The site on this Bacillus DUF6575 domain-containing protein mixes acidic side chains with aromatic rings, spread over strands and loops. A binder there has to cover the rings without stranding nearby carboxylates, which give up water at a cost unless they find new partners. The binder was a nanobody, numbered here sequentially along its chain, as was the target. Every structure and binding outcome below was computed, and none was measured.

Target sequence: MISIPIEEYLHTVTIHIFDFYDFPLFFITKSKEDKYYLHYFVEDVNKETDKWLFAEISNDERLQLVERKISTLTLLKNLLRNQRLYYLFANHVKEKLNLEQINQDSLNPDDFPENEYFVEYDYISNKKLG

Starting nanobody: QVQLVESGGGLVQPGGRLRLSCAASGFTTSRAIMQWYRQSPGTERELVAAISPRSDYTDYGDSVKGRFTISRDNAKTTVYLEMNSLKPEDTATYYCSATRHMKEYWGRGTQVTVSS

Modelled complex:
């Protein structure tokens, strides 16, 4: 069901938003325990539920992404290879959460970015990156 | 790779209707801001309609509001522009556009001509 502590996840704060239209489409949250969670929007499943690519990432991985040393695509592929990538199915306020681990057989490759995608802007800091 | 292909344009009489289609490959259209633009010779390209990721929000140019409707198919591979009560001033090349990750993707356009 859930592979992360739900209580810890519910008390995270958003520290980066890299893509936004009406709602954050690509963002990172941070827990009080200094854990970082990547959220990359895939699609709406129905009117209530959204599907996300999701992973706990390291601070080093977060910094490499923000500093444009690694593309979003490369990071996601590395997470997949290391069995650290999930589909997160969540309602819009992210209070109902279901996780499904992704492997090569369960991945829909169209769910990944269509190109490298180096992040270019952070809406939290209001700052161009790189 | 990402490709957008418009279709459905043609010649129609004033008061008529057309449905334009924008077929997307290389991504699901619910992941991008999908837009229709149009351009007549000698004019600047103008926004006709936009639809948000999830389709929670649509927006329209003032001159087409109430006459045109943007929508998305259930498979999220095609975006439509339903055009009703067409006028000669709607004559233009219509372009499909997708904005995703700070990049814009454009189709080659489809011609709509409204003339008696």
């Amino acid at each position: 069901m859930i592979s992360i502590p739900i209580e810890e996840y519910l008390h995270t704060v958003t520290i980066h938003i890299f893509d936004f239209y009406d709602f954050p489409l690509f963002f990172i949250t941070k827990s009080k325990e200094d854990k970082y969670y990547l959220h990359y929007f895939v699609e709406d499943v129905n009117k209530e539920t959204d599907k996300w690519l999701f992973a706990e990432i390291s601070n080093d991985e977060r910094l490499q992404l923000v500093e444009r040393k690694i593309s979003t695509l490369t990071l996601l592929k590395n997470l997949l290879r290391n069995q650290r990538l999930y589909y997160l199915f969540a309602n819009h306020v992210k209070e109902k959460l279901n996780l499904e681990q992704i492997n090569q057989d369960s991945l829909n490759p169209d769910d990944f970015p269509e190109n490298e995608y180096f992040v270019e802007y952070d809406y939290i800091s209001n700052k161009k990156l790189g | 790779q990402v490709q957008l292909v418009e279709s459905g344009g043609g010649l129609v009489q004033p008061g008529g209707r057309l449905r334009l289609s924008c077929a997307a490959s290389g991504f699901t259209t619910s992941r991008a801001i999908m837009q229709w633009y149009r351009q007549s010779p000698g004019t600047e390209r103008e926004l006709v309609a936009a639809i948000s990721p999830r389709s929670d929000y649509t927006d329209y140019g003032d001159s087409v509001k109430g006459r045109f409707t943007i929508s998305r198919d259930n498979a999220k591979t095609t975006v439509y522009l339903e055009m009703n009560s067409l006028k000669p001033e709607d004559t233009a090349t219509y372009y499909c556009s997708a904005t995703r990750h700070m990049k814009e993707y454009w189709g080659r356009g489809t011609q709509v001509t409204v003339s008696s």

At the start, the binder's CDR1 lay against target V42, D111 and Y21, and its CDR2 against Y21, F23 and D50. CDR3 reached the target's D19, Y40 and E114, while framework K76 paired with target D44. Each mutant was compared with the parent, meaning the best design up to that point.

## Position 31

Taken alone, R to S at position 31 in CDR1 gave a mutant predicted to bind far more tightly than the parent, and it was carried forward. The arginine had rested on target V42 and D111 and hydrogen-bonded to the D110 backbone. The serine lay against target E43 in a shifted pose.

Binder S30 gained hydrogen bonds to target E43 and the D44 backbone, including one between main chains. The binder's V2, P53 and K76 lost contacts with target E114, Y21 and the D44 backbone, respectively. Removing the long side chain probably let CDR1 settle against the target strand.

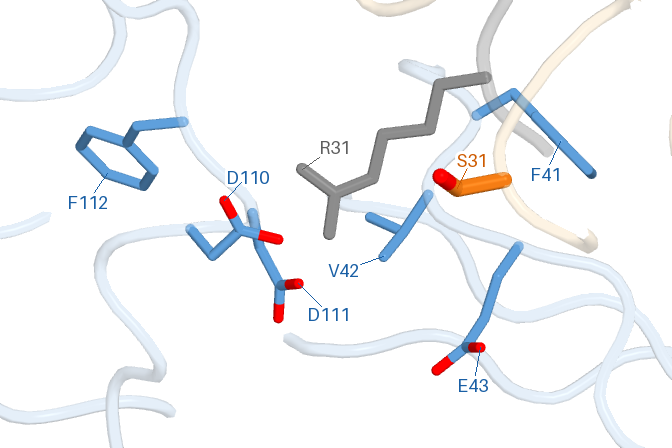
R to S at position 31, with the old side chain gray, the new one orange and target residues, including V42, E43, D110 and D111, blue. Here and below, any dashes link polar atoms that lie close in one sampled model; the text goes by what most predictions agree on, which may be fewer bonds.

## Position 33

With I to F at position 33 in CDR1, predicted affinity fell sharply, and the parent was kept. The isoleucine had packed against target Y21, whereas the mutant could not be placed reliably. A rigid ring may have been too bulky for the space beside that tyrosine.

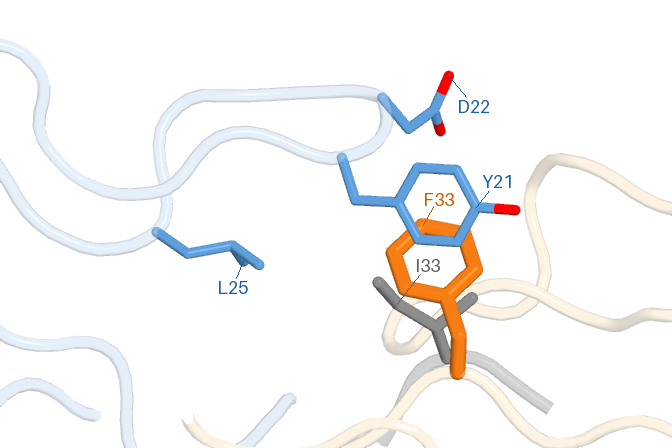
I to F at position 33, near target Y21, D22 and L25.

## Positions 54 and 100

The next mutant combined R to Y at position 54 in CDR2 with R to Y at position 100 in CDR3. Computed affinity worsened greatly, and neither was retained. Binder R54 had lain against target F23, D44 and H92 and formed a salt bridge with D50, while R100 had paired with target D110. No dependable pose emerged. Both replacements removed a positive charge facing an aspartate, but this mutant could not separate their effects.

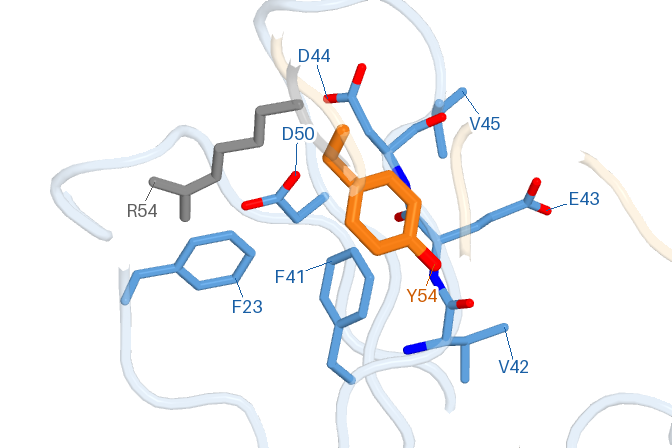
R to Y at position 54, overlaid on the parent's pose near target F23, D44 and D50.

## Position 57

Against the parent, Y to W at position 57 in CDR2 was predicted to be worse, and it was dropped. Both rings packed on target Y21 and D22, so the contacts did not explain the loss.

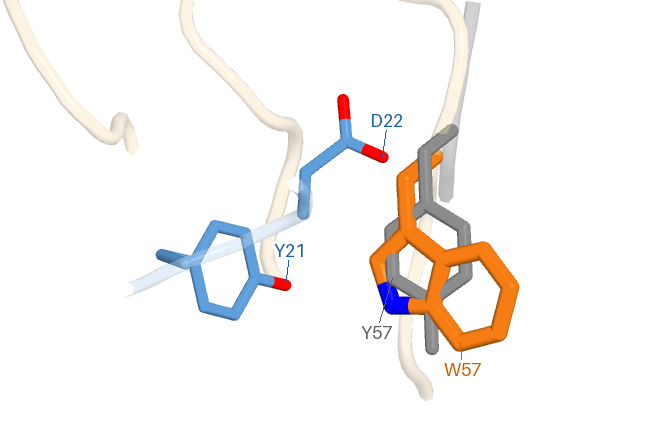
Y to W at position 57, beside target Y21 and D22.

## Position 30

S to D at position 30 in CDR1 left the modelled hold on the target much looser, so the parent stood. The aspartate kept the main-chain hydrogen bond and packing with target D44, but lost the serine's other bond to that backbone and its bond to E43. A hydroxyl can donate to a glutamate, whereas the new carboxylate put like charges together. That probably outweighed a new contact between binder H101 and target D111.

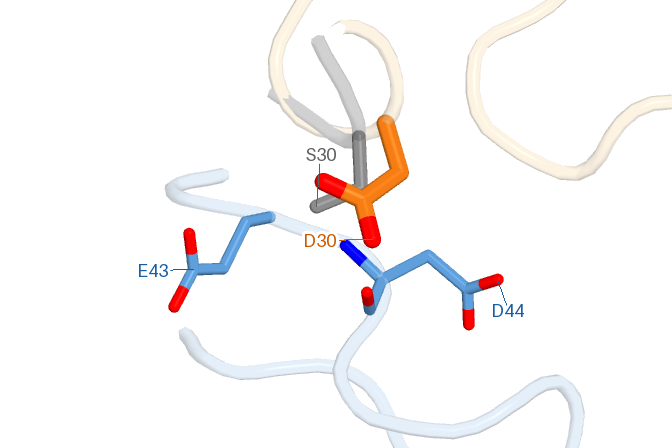
S to D at position 30, beside target E43 and D44.

## Position 54

Under R to Y at position 54, this time alone, predicted affinity moved steeply downward, and the mutant was discarded. It had no trustworthy pose. Arginine had offered a long stem for packing on target F23, D44 and H92, a hydrogen bond to H92 and a charge for D50. Tyrosine apparently could not cover these roles, even though it removed a positive charge from near target K94. This replacement alone could therefore account for the earlier double mutant's decline.

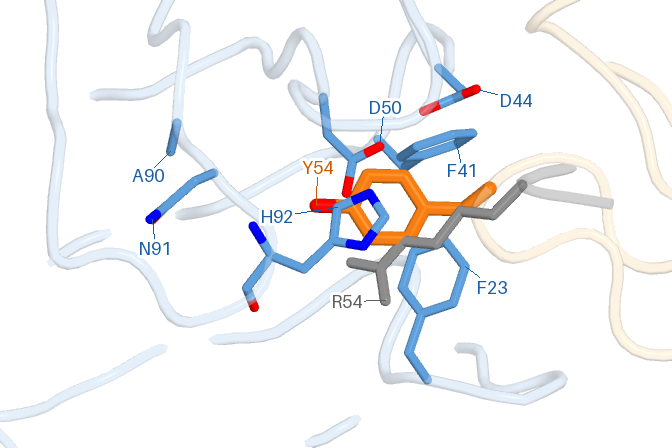
R to Y at position 54, overlaid on the parent's pose near target F23, D50 and H92.

## Position 102

By itself, M to K at position 102 in CDR3 gave a mutant expected to bind more tightly, and it became the parent. Methionine had packed against target D19 and Y117. Lysine kept both contacts and added a salt bridge to D19. The likely advantage was a similarly flexible chain that ended in a partner for the acid.

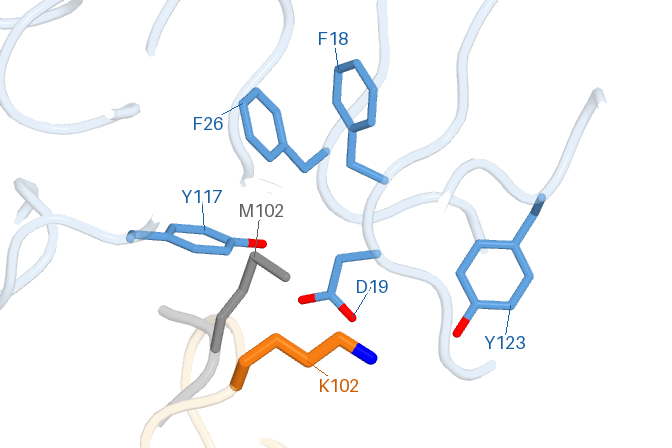
M to K at position 102, near target D19, Y117 and Y123.

## Positions 54, 101 and 102

With R to Q at position 54, H to N at position 101 and K to R at position 102, predicted affinity decreased heavily. All were rejected, and the model found no convincing pose. Binder H101 had nestled among target L25, Y40, F41 and Y117 and hydrogen-bonded to the F41 backbone. Asparagine offered less surface there, glutamine could not supply R54's charge to target D50, and arginine changed the shape presented to target D19. Any of these might have contributed.

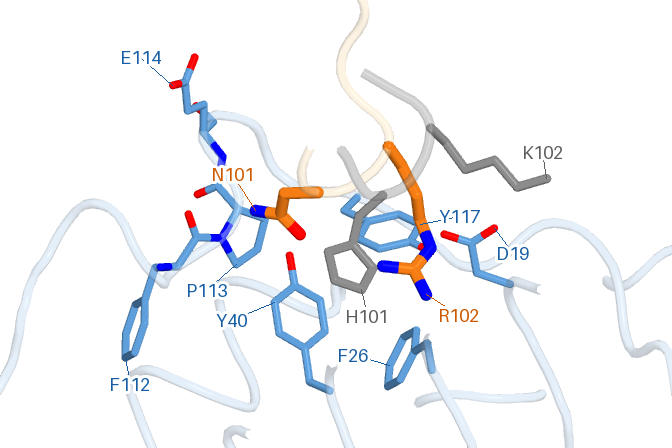
H to N at position 101 and K to R at position 102, overlaid on the parent's pose near target D19, Y40 and Y117.

## Positions 100 and 104

This mutant carried R to K at position 100 and E to Q at position 104, both in CDR3. Computed affinity improved, and both went forward. Lysine preserved the arginine's hydrogen bond to the target D110 backbone, and neither residue at 104 made a lasting contact. The contacts thus left the gain unexplained. Shedding a negative charge may have helped near an acidic surface, but neither replacement was tested alone.

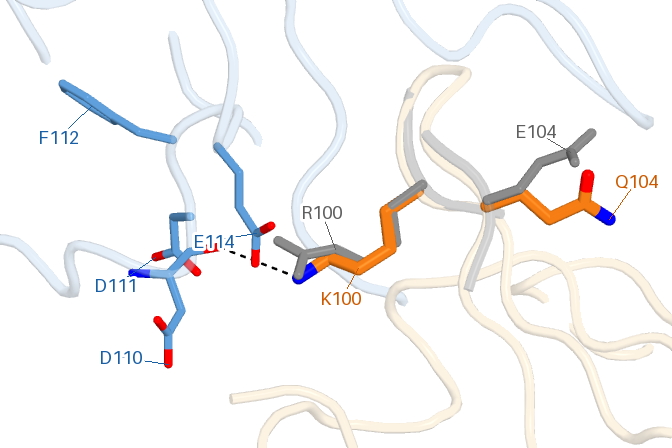
R to K at position 100 and E to Q at position 104, with target D110, D111 and E114.

## Positions 57, 59 and 105

Relative to the parent, the combination of Y to H at position 57, D to Y at position 59 and Y to K at position 105 was predicted to be far worse. It was set aside. In CDR2, H57 kept contact with target D22 but lost Y21, which position 59 only grazed before and after. In CDR3, K105 traded the tyrosine's packing and hydrogen bond with target E114 for a salt bridge. Binder H101 also left target Y117. The new ion pair, and relief of two like-charge approaches elsewhere, seemingly did not repay the lost packing.

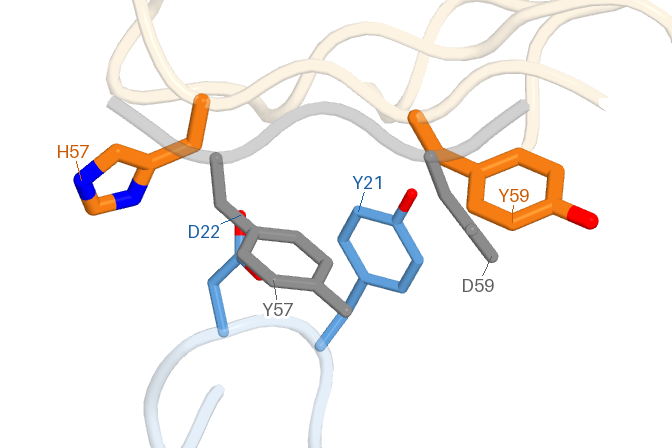
Y to H at position 57 and D to Y at position 59, near target Y21 and D22.

## Positions 52, 59 and 103

S to D at position 52, D to G at position 59 and K to R at position 103 together left the predicted grip much weaker, and the parent remained. The complex could not be modelled with confidence. Binder S52, in CDR2, had packed on target Y21 and D22 and hydrogen-bonded to D22, while the other two positions had scarcely met the target. An acid facing D22 was a plausible cause, though not an isolated one.

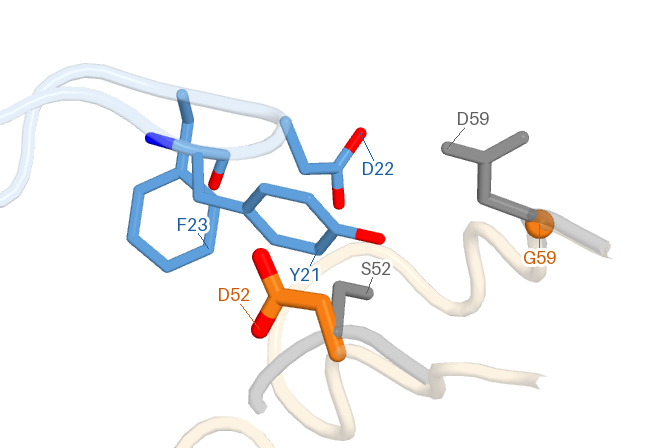
S to D at position 52 and D to G at position 59, overlaid on the parent's pose near target Y21, D22 and F23.

## Positions 52, 54 and 57

Under S to G at position 52, R to M at position 54 and Y to F at position 57, expected affinity dropped a long way. None was kept, and no reliable pose was found. Each replacement stripped a polar group from CDR2, including the partners of target D22 and D50. Methionine could imitate arginine's stem but not its charge, so packing alone may have been insufficient here.

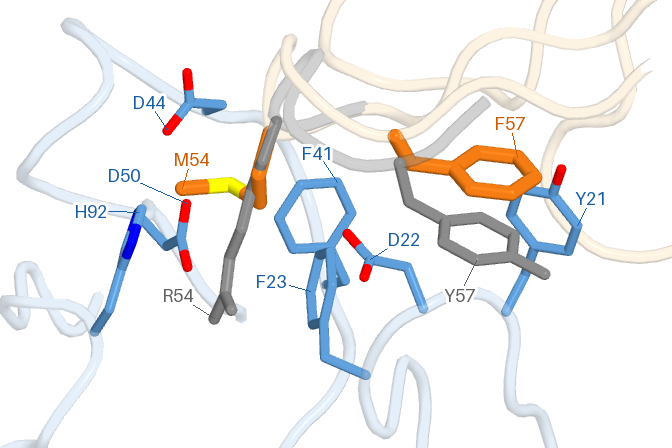
R to M at position 54 and Y to F at position 57, overlaid on the parent's pose near target Y21, F23 and D50.

## Positions 26, 31 and 105

Taken together, G to D at position 26, S to Y at position 31 and Y to I at position 105 were predicted to bind far less tightly than the parent, which stayed. None of the new residues held a stable contact. Binder G26 had brushed target D110, S31 had rested on E43, and Y105 had engaged E114. Binder S30 also lost its hold on target D44, although K76 and K103 gained salt bridges to target D44 and E114, respectively. Renewed bulk at 31 may have pushed CDR1 off the strand, which would agree with the first mutant.

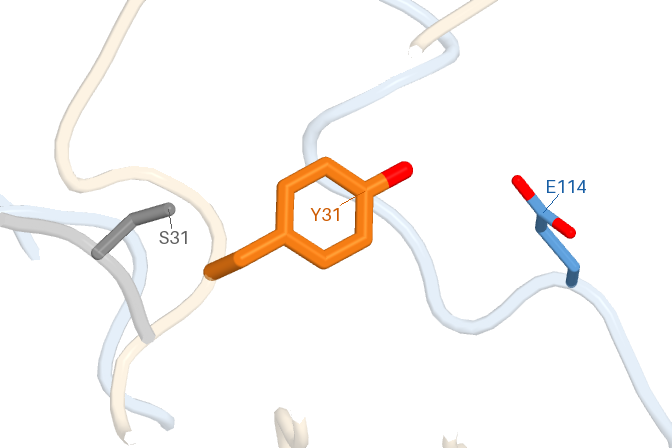
S to Y at position 31, with the parent overlaid on the new pose and target E114 drawn.

## Positions 33, 55 and 57

With I to T at position 33, S to I at position 55 and Y to F at position 57, modelled affinity decreased, and the set was not adopted. Binder T33 still met target Y21, and F57 still met Y21 and D22. Position 55 lost a glancing contact with target K47, while binder D59 gained a hydrogen bond to Y21. These small changes offered no clear explanation, though threonine presented less nonpolar surface to the ring.

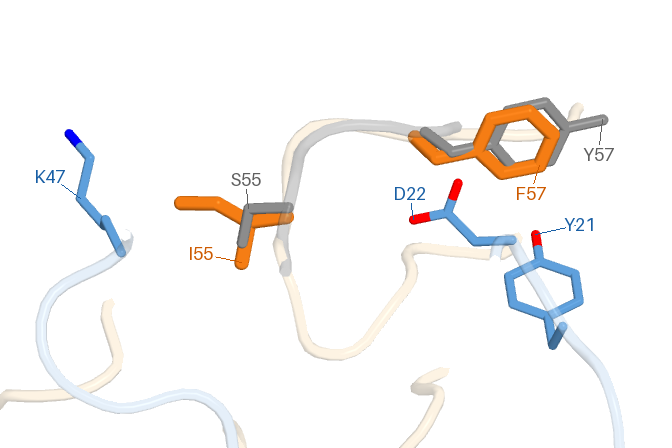
Y to F at position 57 and S to I at position 55, with target Y21, D22 and K47.

## Positions 30 and 52

Here S to G at position 30 accompanied S to K at position 52. Predicted affinity worsened markedly, and both were dropped. The mutant's placement was uncertain. Glycine removed the hydroxyl beside target E43 and D44. Lysine had a suitable charge for target D22, but may have been too long for the serine's place against Y21.

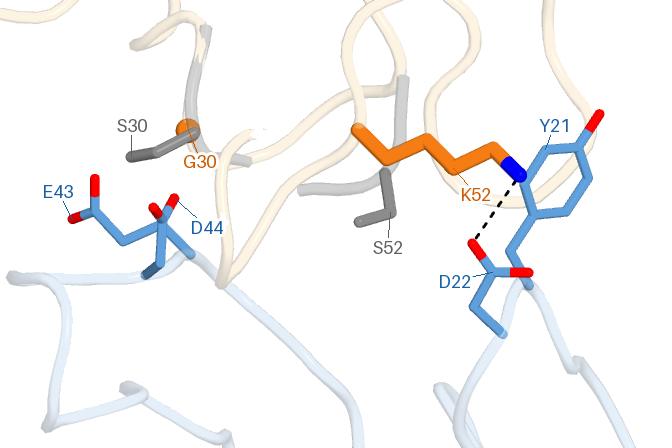
S to G at position 30 and S to K at position 52, with target Y21, D22, E43 and D44.

## Positions 57 and 100

Compared with the parent, Y to F at position 57 plus K to Y at position 100 was computed to be much worse and was not kept. No credible pose remained. Binder Y57 had covered target Y21 and D22, and K100 had bonded to the D110 backbone. Since F57 had retained its packing in an earlier mutant, suspicion fell more on the neutral ring at 100, though that was never tried alone.

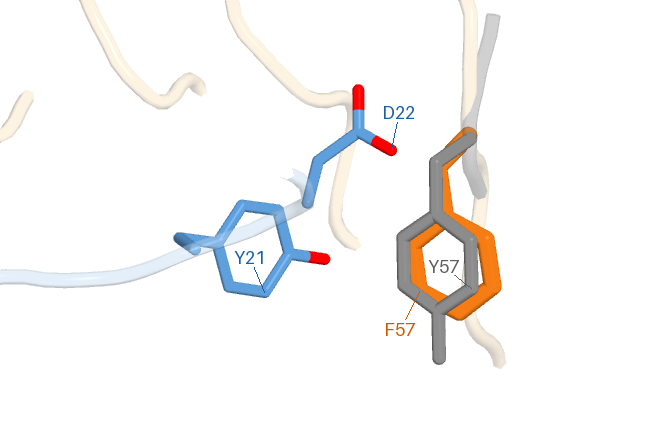
Y to F at position 57, overlaid on the parent's pose beside target Y21 and D22.

## Positions 28, 52 and 55

T to S at position 28, S to N at position 52 and S to G at position 55 left the predicted hold tighter, and this mutant became the parent. Position 28 still only skimmed target E43, and G55 gave up the faint contact with target K47. Binder N52 kept the Y21 packing and the D22 hydrogen bond, though it no longer packed on D22.

Elsewhere, binder K76 gained hydrogen bonds to the backbone of target D44 and V45, and R54 was no longer close to target K94. A subtle reseating may have produced the gain, which could not be assigned to one replacement.

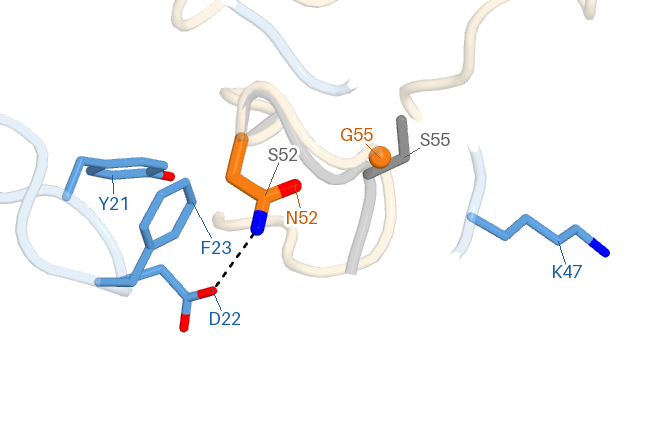
S to N at position 52 and S to G at position 55, with target Y21, D22 and K47.

## Positions 51 and 52

Under I to P at position 51 and N to D at position 52, computed affinity moved far downward, and the parent was retained. The mutant lacked a dependable pose. Binder I51 had hardly touched target Y21, but proline could have distorted the backbone leading into CDR2. Aspartate kept asparagine's shape while exchanging a hydrogen-bond donor for a charge likely to repel target D22. Either could have been responsible.

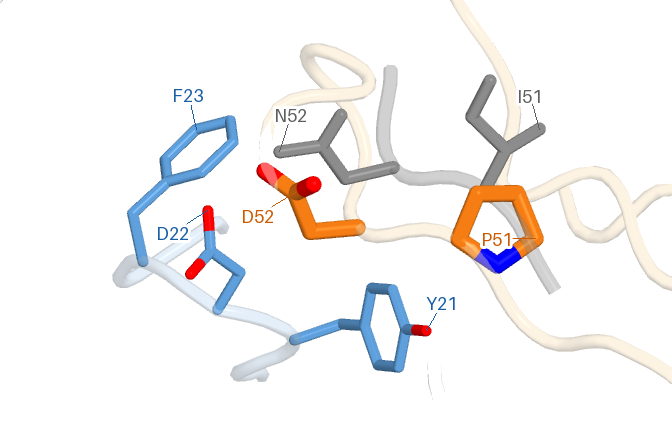
N to D at position 52 and I to P at position 51, overlaid on the parent's pose near target Y21, D22 and F23.

## The resulting design

The best design carried S28, S31, N52, G55, K100, K102 and Q104 in place of the starting residues. It was predicted to bind far better than the start, with a confidently modelled interface.

Final nanobody: QVQLVESGGGLVQPGGRLRLSCAASGFSTSSAIMQWYRQSPGTERELVAAINPRGDYTDYGDSVKGRFTISRDNAKTTVYLEMNSLKPEDTATYYCSATKHKKQYWGRGTQVTVSS

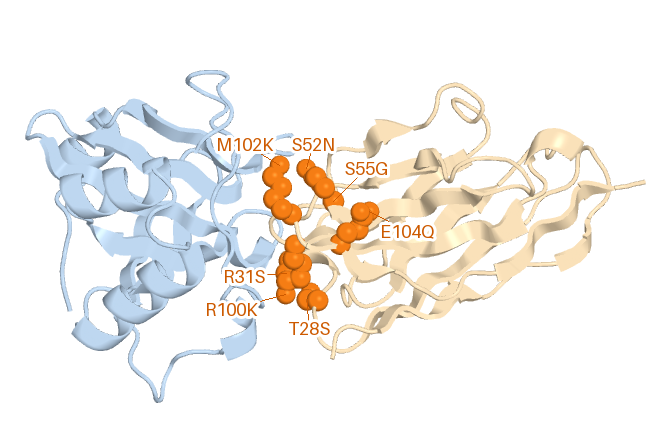
The whole final complex, with the target pale blue, the binder pale orange and side chains that differ from the start as orange spheres.

## What the predictions favored

Along the target's E43 to V45 strand, the predictions favored a close backbone approach. That meant a small residue at binder position 31, a hydrogen-bonding serine at 30 and framework K76 beside target D44. Around target Y21 and D22, they favored isoleucine at 33, tyrosine at 57 and a compact, neutral donor at 52.

Positive charge was favored where the side chain also packed. Binder R54 lay along target F23 and H92 to reach D50, and K102 lay against Y117, paired with D19 and hydrogen-bonded to Y123. Binder H101 among the target's aromatics and Y105 on E114 completed the interface, although both were changed only in combinations.

The single replacements argued against an acid at 30, arginine at 31, phenylalanine at 33, tyrosine at 54 and tryptophan at 57. Combined replacements cast less certain doubt on an acid at 52, a ring at 31 or 100, and other neutral residues at 54. Several disfavored mutants gained salt bridges, so the predictions supported adding charge when the existing packing and backbone hydrogen bonds were preserved.